The target was a cytochrome c domain-containing protein from Gammaproteobacteria.

Target sequence: MKTILLFSIITLASLTSSNLSAAGDAAAGKASYMICAACHGVKGEGNRGMQSPRLAGQDAWYIASSLKRFKDGTRGANDPVAATMVPMAKMLSDKQIEDVSAYIATL

Starting nanobody binder, numbered sequentially along the chain: EVQLVESGGGLVQAGGSLGLSCSASGLTFPVAFSGWYRQAPGKQREFVARIISSGIITYADTVKGRFTISRDNAKNTVYLQMNSLKPEDTAVYYCSSMVAKLGLYWGQGTLVTVSS

Folding the sequences together gives this model.
């Protein structure tokens, strides 16, 4: 009986869509960003007086990896200026990190 | 709701010392960090000192070795001990605290005048 079964199996395997596992929801991230704006600016422009660098123009994957490393303590622990971001990152869930990073990338 | 109140400002001669306090009330969430900032007349507000929840402390280069930030969590109070004061330390000093989930709060400021 005929070759029809081979085509159906191949088609279904391609539905392992890597949908959205790496990309955050920027609309949701805007809400989480409001607390960041107090130091980093409403548009991510930074604030030298707060020792808070510009965030605008940075890639979402870099922001997300940086926040994860602040949160797990592998970044900022030995740099007193950057260490301020450790307690800030620990307040974020993993979902919020992805979402706020997607939002920051739009700034 | 959350209020920060500075105290301890005043007039002091160069070489003297002054201690500032910042009392917080209405705290319903942990403080992620607290700091001191100052603004001299006609200048932008600048960073002085910060203490984060883990106890790590940062100072501006212009105050290192002369100023000490400390914290009493039981009293919800942050201190700034200022020694070897100079006329260029003359400013309004503001305390600030980042309150988890709520955001950044500022006190009203306290004037420090250092005369030569």
């Amino acid at each position: 009986m005929k070759t029809i079964l081979l085509f159906s199996i191949i088609t279904l395997a391609s539905l392992t869509s890597s949908n959205l596992s790496a990309a955050g929801d920027a609309a949701a991230g805007k809400a989480s960003y409001m607390i960041c704006a107090a130091c980093h600016g409403v548009k991510g422009e930074g604030n030298r007086g707060m020792q808070s660098p510009r965030l605008a123009g940075q890639d979402a994957w870099y922001i997300a990896s940086s926040l994860k490393r602040f949160k797990d303590g592998t970044r900022g622990a030995n740099d007193p200026v950057a260490a301020t971001m450790v307690p800030m990152a620990k307040m974020l869930s993993d979902k919020q990190i992805e979402d706020v990073s997607a939002y920051i990338a739009t700034l | 709701e959350v209020q920060l109140v500075e105290s301890g400002g005043g007039l002091v001669q160069a070489g003297g010392s002054l201690g500032l306090s910042c009392s917080a009330s209405g705290l319903t969430f942990p403080v992620a960090f607290s700091g001191w900032y100052r603004q001299a007349p006609g200048k932008q507000r600048e960073f002085v000192a910060r203490i984060i929840s883990s106890g790590i402390i940062t100072y501006a280069d212009t105050v290192k070795g002369r100023f000490t930030i400390s914290r009493d969590n039981a009293k919800n109070t942050v201190y700034l001990q200022m020694n070897s004061l100079k006329p260029e330390d003359t400013a309004v000093y503001y305390c600030s605290s980042m309150v988890a989930k709520l955001g950044l709060y500022w006190g009203q400021g306290t004037l420090v005048t250092v005369s030569s």

All structures and effects on binding described here were computed, and none was tested by experiment.

The first round made the change R50N in the binder's CDR2. Arg50 hydrogen-bonded to the target's Gln51, Thr84 and Met50 backbone, and also lay against Thr84. Judged against the starting design, the first baseline, the variant's predicted hold was far looser. No reliable bound pose emerged. Asparagine can form hydrogen bonds, but it was probably too short to span arginine's partners.

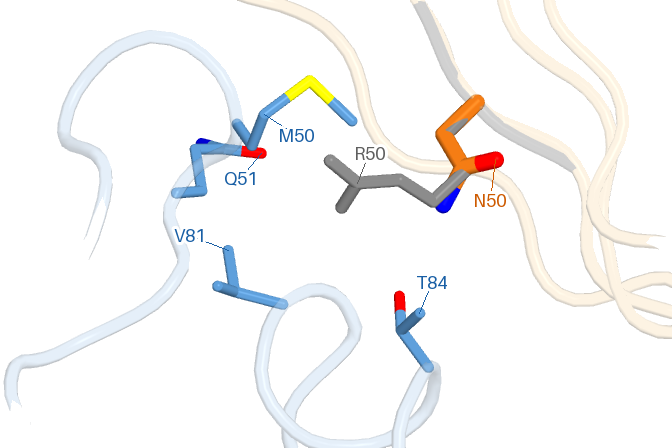
R50N overlaid on the earlier pose near target Met50, Gln51, Val81 and Thr84, with the old side chain gray, the new one orange and target residues blue. Each close-up shows one of several predicted models, with close polar atoms joined by dashes; the text follows the consensus of the predictions, so the two can differ.

Next came F33E+G103I. The binder's Phe33, in CDR1, rested on target Thr84 and Met88, while Gly103, in CDR3, only grazed target Ile35. This form was predicted to perform far worse than the baseline, and its position on the target was uncertain. Putting a charge on a largely nonpolar patch could have been costly, as could adding bulk in place of glycine, but the round could not separate the two.

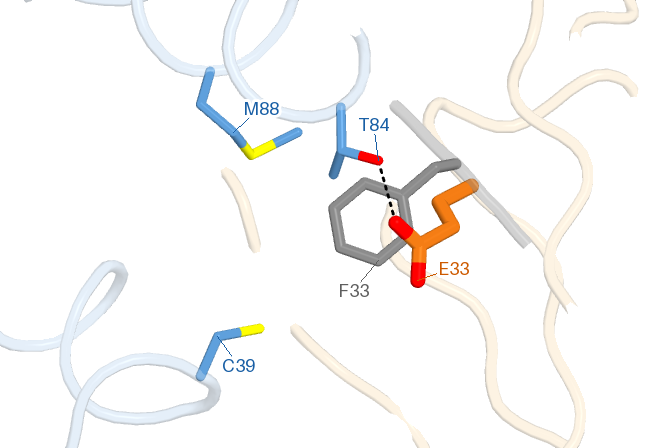
F33E with target Cys39, Thr84 and Met88.

K101P altered CDR3, where Lys101 made only glancing contact with the target's Ile35 and Met91. The computed verdict was improved binding, and the variant became the baseline. Pro101 touched the same residues just as lightly, so contacts did not explain the gain. Proline restricts the backbone and may have steadied the loop in a shape suited to binding.

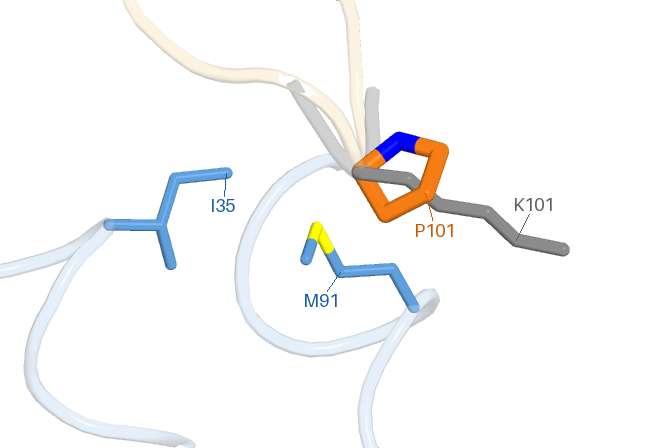
K101P with target Ile35 and Met91.

I52V shortened a CDR2 side chain that sat against target Ala83 and Thr84. In the model it appeared to have essentially no effect on binding, and the baseline stayed. Val52 kept those contacts and added Pro87, while the binder's Arg50 lost its hydrogen bonds to Thr84 and the Met50 backbone. The gain and losses may have offset each other.

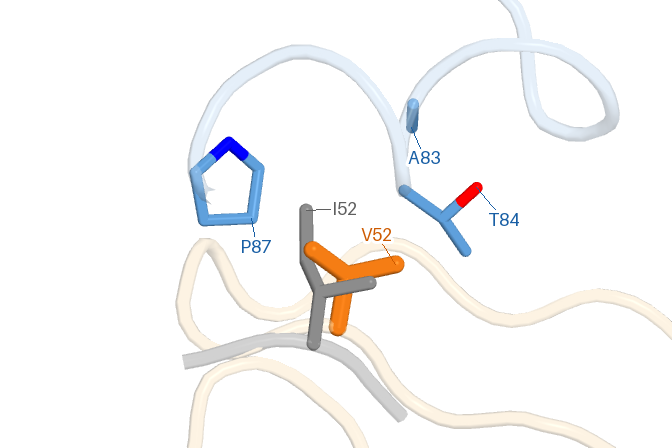
I52V with target Ala83, Thr84 and Pro87.

R50V replaced the arginine that hydrogen-bonded to the target's Met50, Gln51 and Thr84. Versus the baseline, the variant was predicted to be much the weaker binder, and it could not be placed with confidence. Valine's short, nonpolar side chain presumably supplied neither the reach nor the hydrogen-bond donors this site needed.

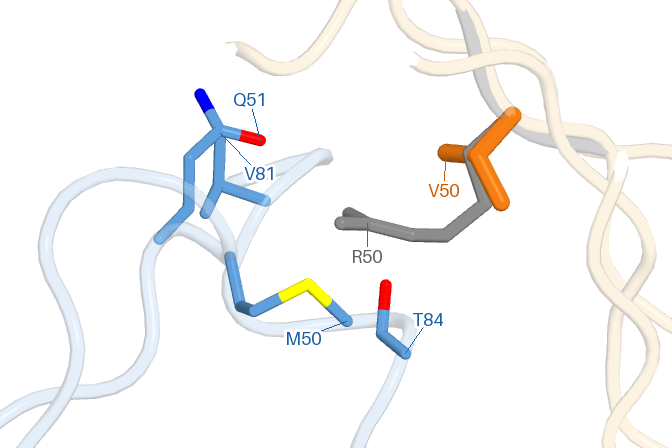
R50V overlaid on the earlier pose near target Met50, Gln51, Val81 and Thr84.

R50M put a long, flexible side chain in place of the same arginine, with its bonds to target Met50, Gln51 and Thr84. The modeled hold was far looser than the baseline's, again without a dependable pose. Methionine mimics arginine's hydrocarbon stalk but lacks its charged guanidinium tip, which suggested that length alone was not enough.

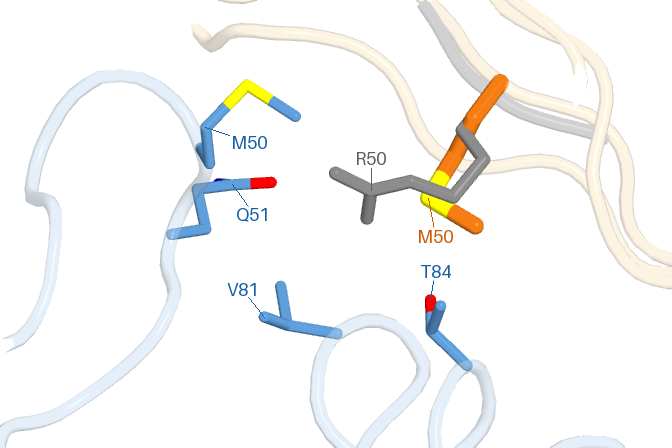
R50M overlaid on the earlier pose near target Met50, Gln51, Val81 and Thr84.

S53D changed a CDR2 serine that just brushed the target's Pro87. This form was predicted to perform better than the baseline and was carried forward alongside K101P. Asp53 made fuller contact with Pro87, and the binder's Thr58 gained a contact with target Val81. The larger side chain may have helped seat the loop, although no charged partner for it was evident.

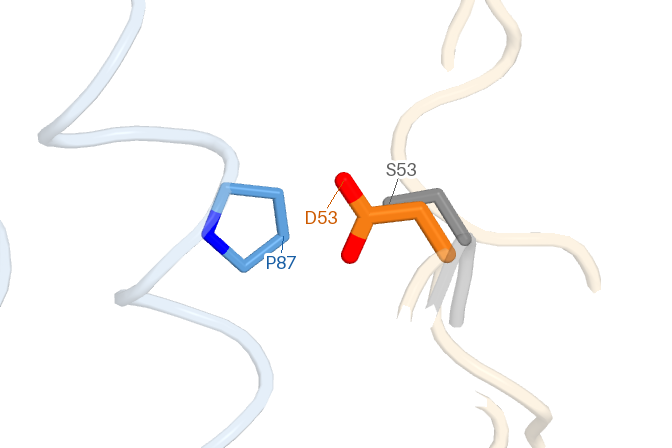
S53D with target Pro87.

P101L returned to CDR3, where Pro101 lightly touched target Ile35 and Met91. The computed verdict was reduced binding, so proline stayed. Leu101 grazed only Met91. A larger hydrophobic side chain had bought no extra packing, consistent with this position mattering more for loop shape than for direct contact.

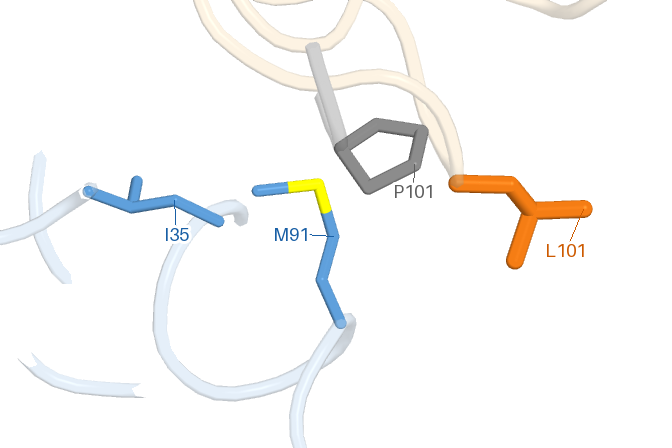
P101L with target Ile35 and Met91.

I52R introduced a charge at Ile52, which in the current baseline lay against the target's Ala83, Thr84 and Pro87. The change appeared to impair predicted binding severely, leaving no credible pose. This stretch of target helix offered a mostly nonpolar surface that had accommodated isoleucine and valine. Arginine was probably too long for the space and too costly to strip of water.

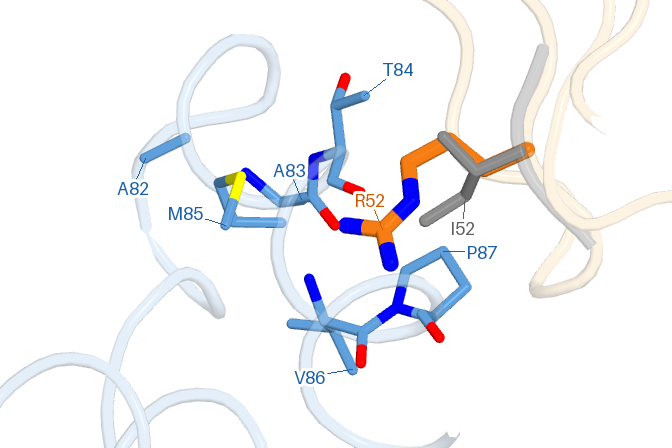
I52R overlaid on the earlier pose beside target residues Ala82 through Pro87.

D53V exchanged the aspartate resting on target Pro87 for a branched, nonpolar residue. Versus the baseline, the models made this variant the weaker binder, and Asp53 was retained. Val53 still sat against Pro87, so the contacts left the difference unexplained. Aspartate may have better suited the loop's backbone or a partly water-exposed position.

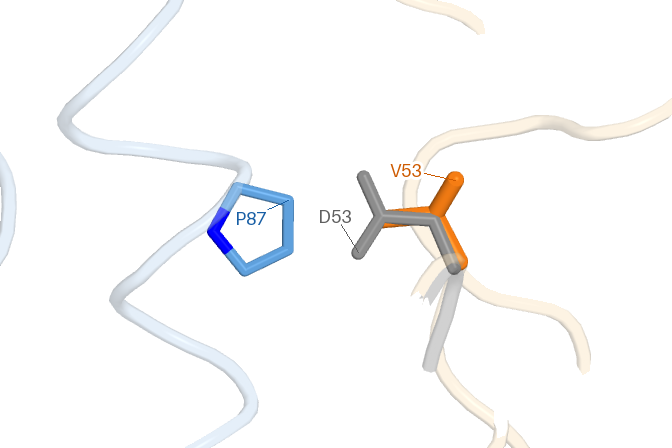
D53V with target Pro87.

G103F added an aromatic ring in CDR3, where Gly103 scarcely reached the target's Ile35. Judged against the baseline, the predicted hold was far looser, and no trustworthy pose was found. The loop may have needed glycine's backbone freedom, or there may have been no room for a large side chain. Either would fit the earlier variant carrying G103I, though that did not clear F33E of a cost of its own.

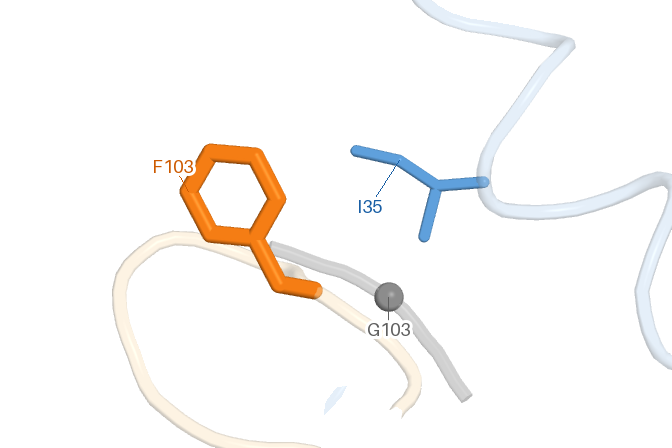
G103F with target Ile35.

R50H+P101G changed both the arginine bonded to target Met50, Gln51 and Thr84 and the proline grazing target Ile35 and Met91. This form was computed to perform far worse than the baseline, with its placement unresolved. Histidine lacks arginine's reach, and glycine would be expected to loosen CDR3. Both explanations agreed with earlier rounds, but neither change was isolated.

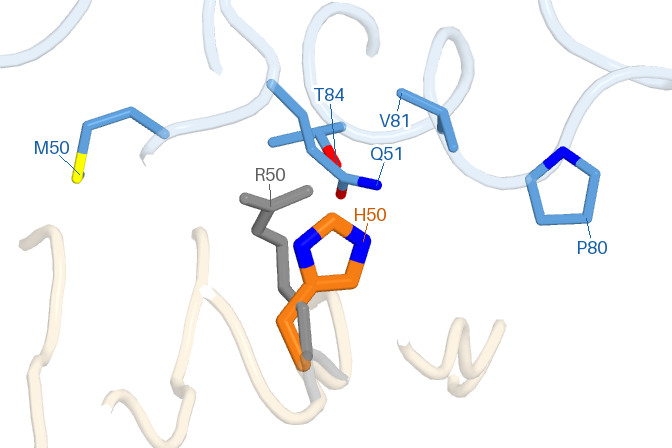
R50H overlaid on the earlier pose near target Met50, Gln51, Pro80, Val81 and Thr84.

A100L enlarged a CDR3 alanine that contacted the target's Met91. The predicted verdict was improved binding, and Leu100 joined Pro101 and Asp53 in the baseline. Leucine kept the Met91 contact and extended to Ile35 and Met88. It probably filled hydrophobic space that alanine had left empty, and flexible methionine side chains are well suited to settling around such a group.

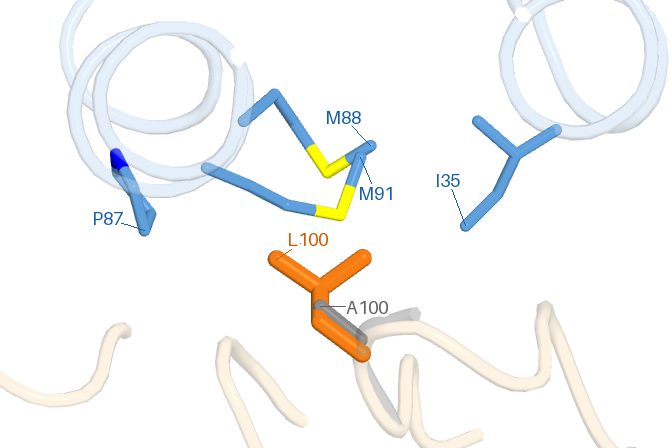
A100L with target Ile35, Pro87, Met88 and Met91.

L102F altered a nearby CDR3 leucine that only skimmed target Ile35. It appeared to make little difference to modeled binding and was not kept. Phe102 touched Ile35 just as faintly, and the binder's Leu100 lost its own contact with that residue. Position 102 probably lay too far toward the edge for a ring to find useful packing.

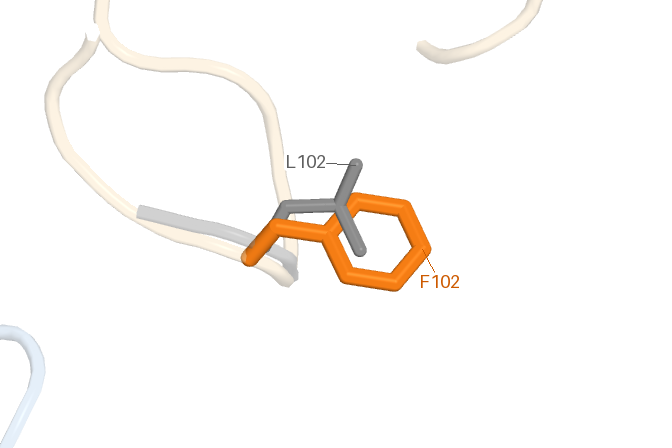
L102F, with no target residue close enough to be drawn.

P101I replaced the proline that brushed the target's Ile35 and Met91. Versus the baseline, this variant was expected to be the weaker binder, so proline remained. Ile101 grazed only Met91. Elsewhere, the binder's Leu100 lost contact with Ile35, and its Thr58 stopped packing against Pro80 and Val81. These distant losses suggested that proline helped set the whole binder's position on the target.

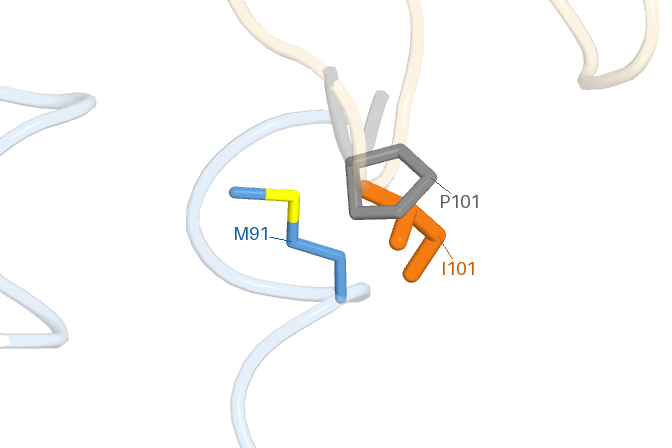
P101I with target Met91.

I52V+T58A trimmed two CDR2 side chains. In this baseline Ile52 lay against target Ala83 and Thr84, while Thr58 contacted Pro80 and Val81 and hydrogen-bonded to the Pro80 backbone. The variant's predicted hold was firmer, and both changes were kept. Val52 added Pro87 to its contacts, and Ala58 retained only its packing against Pro80. The binder's Arg50 gave up its bonds to Thr84 and the Met50 backbone but gained one to the Val81 backbone, while Leu100 traded Ile35 for Pro87. The smaller side chains may have let the binder settle differently against the target's Pro80 loop and adjoining helix. I52V alone had been neutral in an earlier baseline, but T58A was never tried alone, so the gain could be assigned only to the pair.

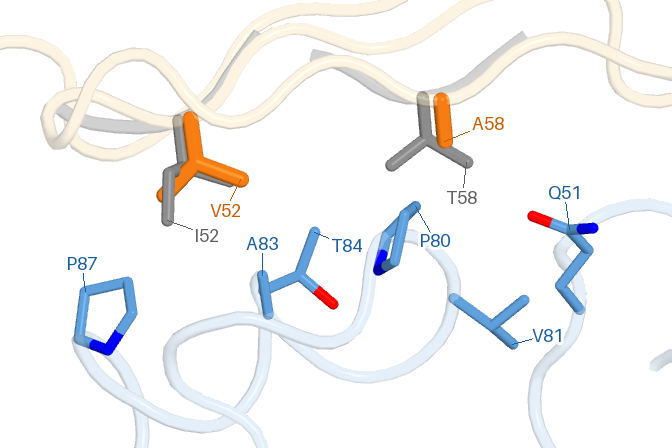
I52V+T58A with target Gln51, Pro80, Val81, Ala83, Thr84 and Pro87.

That variant was the best design overall. It carried I52V+S53D+T58A+A100L+K101P, had a confidently modeled interface, and was predicted to bind far better than the starting nanobody.

Final sequence: EVQLVESGGGLVQAGGSLGLSCSASGLTFPVAFSGWYRQAPGKQREFVARIVDSGIIAYADTVKGRFTISRDNAKNTVYLQMNSLKPEDTAVYYCSSMVLPLGLYWGQGTLVTVSS

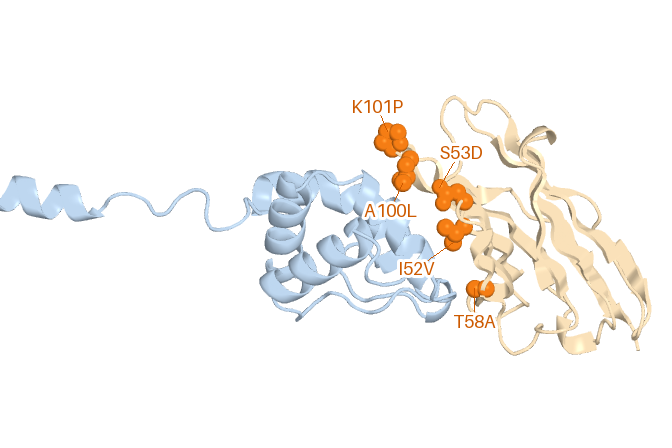
The final complex, with the target pale blue, the binder pale orange and the side chains that differ from the start shown as orange spheres.

The predictions favored a binder that placed a long hydrogen-bond donor amid closely fitted nonpolar contacts. That donor was Arg50, which in the final model bonded to the target's Gln51 and the backbones of Pro80 and Val81. Its partners shifted between designs, but every variant lacking it lost a reliable pose.

The target's Ala83, Thr84 and Pro87 suited a compact hydrophobic residue at binder position 52, with alanine at 58 favored in combination with Val52. The patch around target Met88 and Met91 favored leucine over alanine at 100. Binder Phe33 and Met98 also covered Met88, Tyr37 and Trp106 covered Met50, and Phe47 lay against Gln51 and formed a backbone hydrogen bond with Gly49, although none of these was tested individually.

At the margins, the predictions favored Pro101, Gly103 and Asp53, possibly for the loop shapes they supported. They argued against replacing Arg50, putting a long charged residue at 52 or adding bulk at 103. Extra hydrophobic surface was predicted to help at position 100, where it reached a nonpolar patch, and brought no benefit at 53, 101 or 102.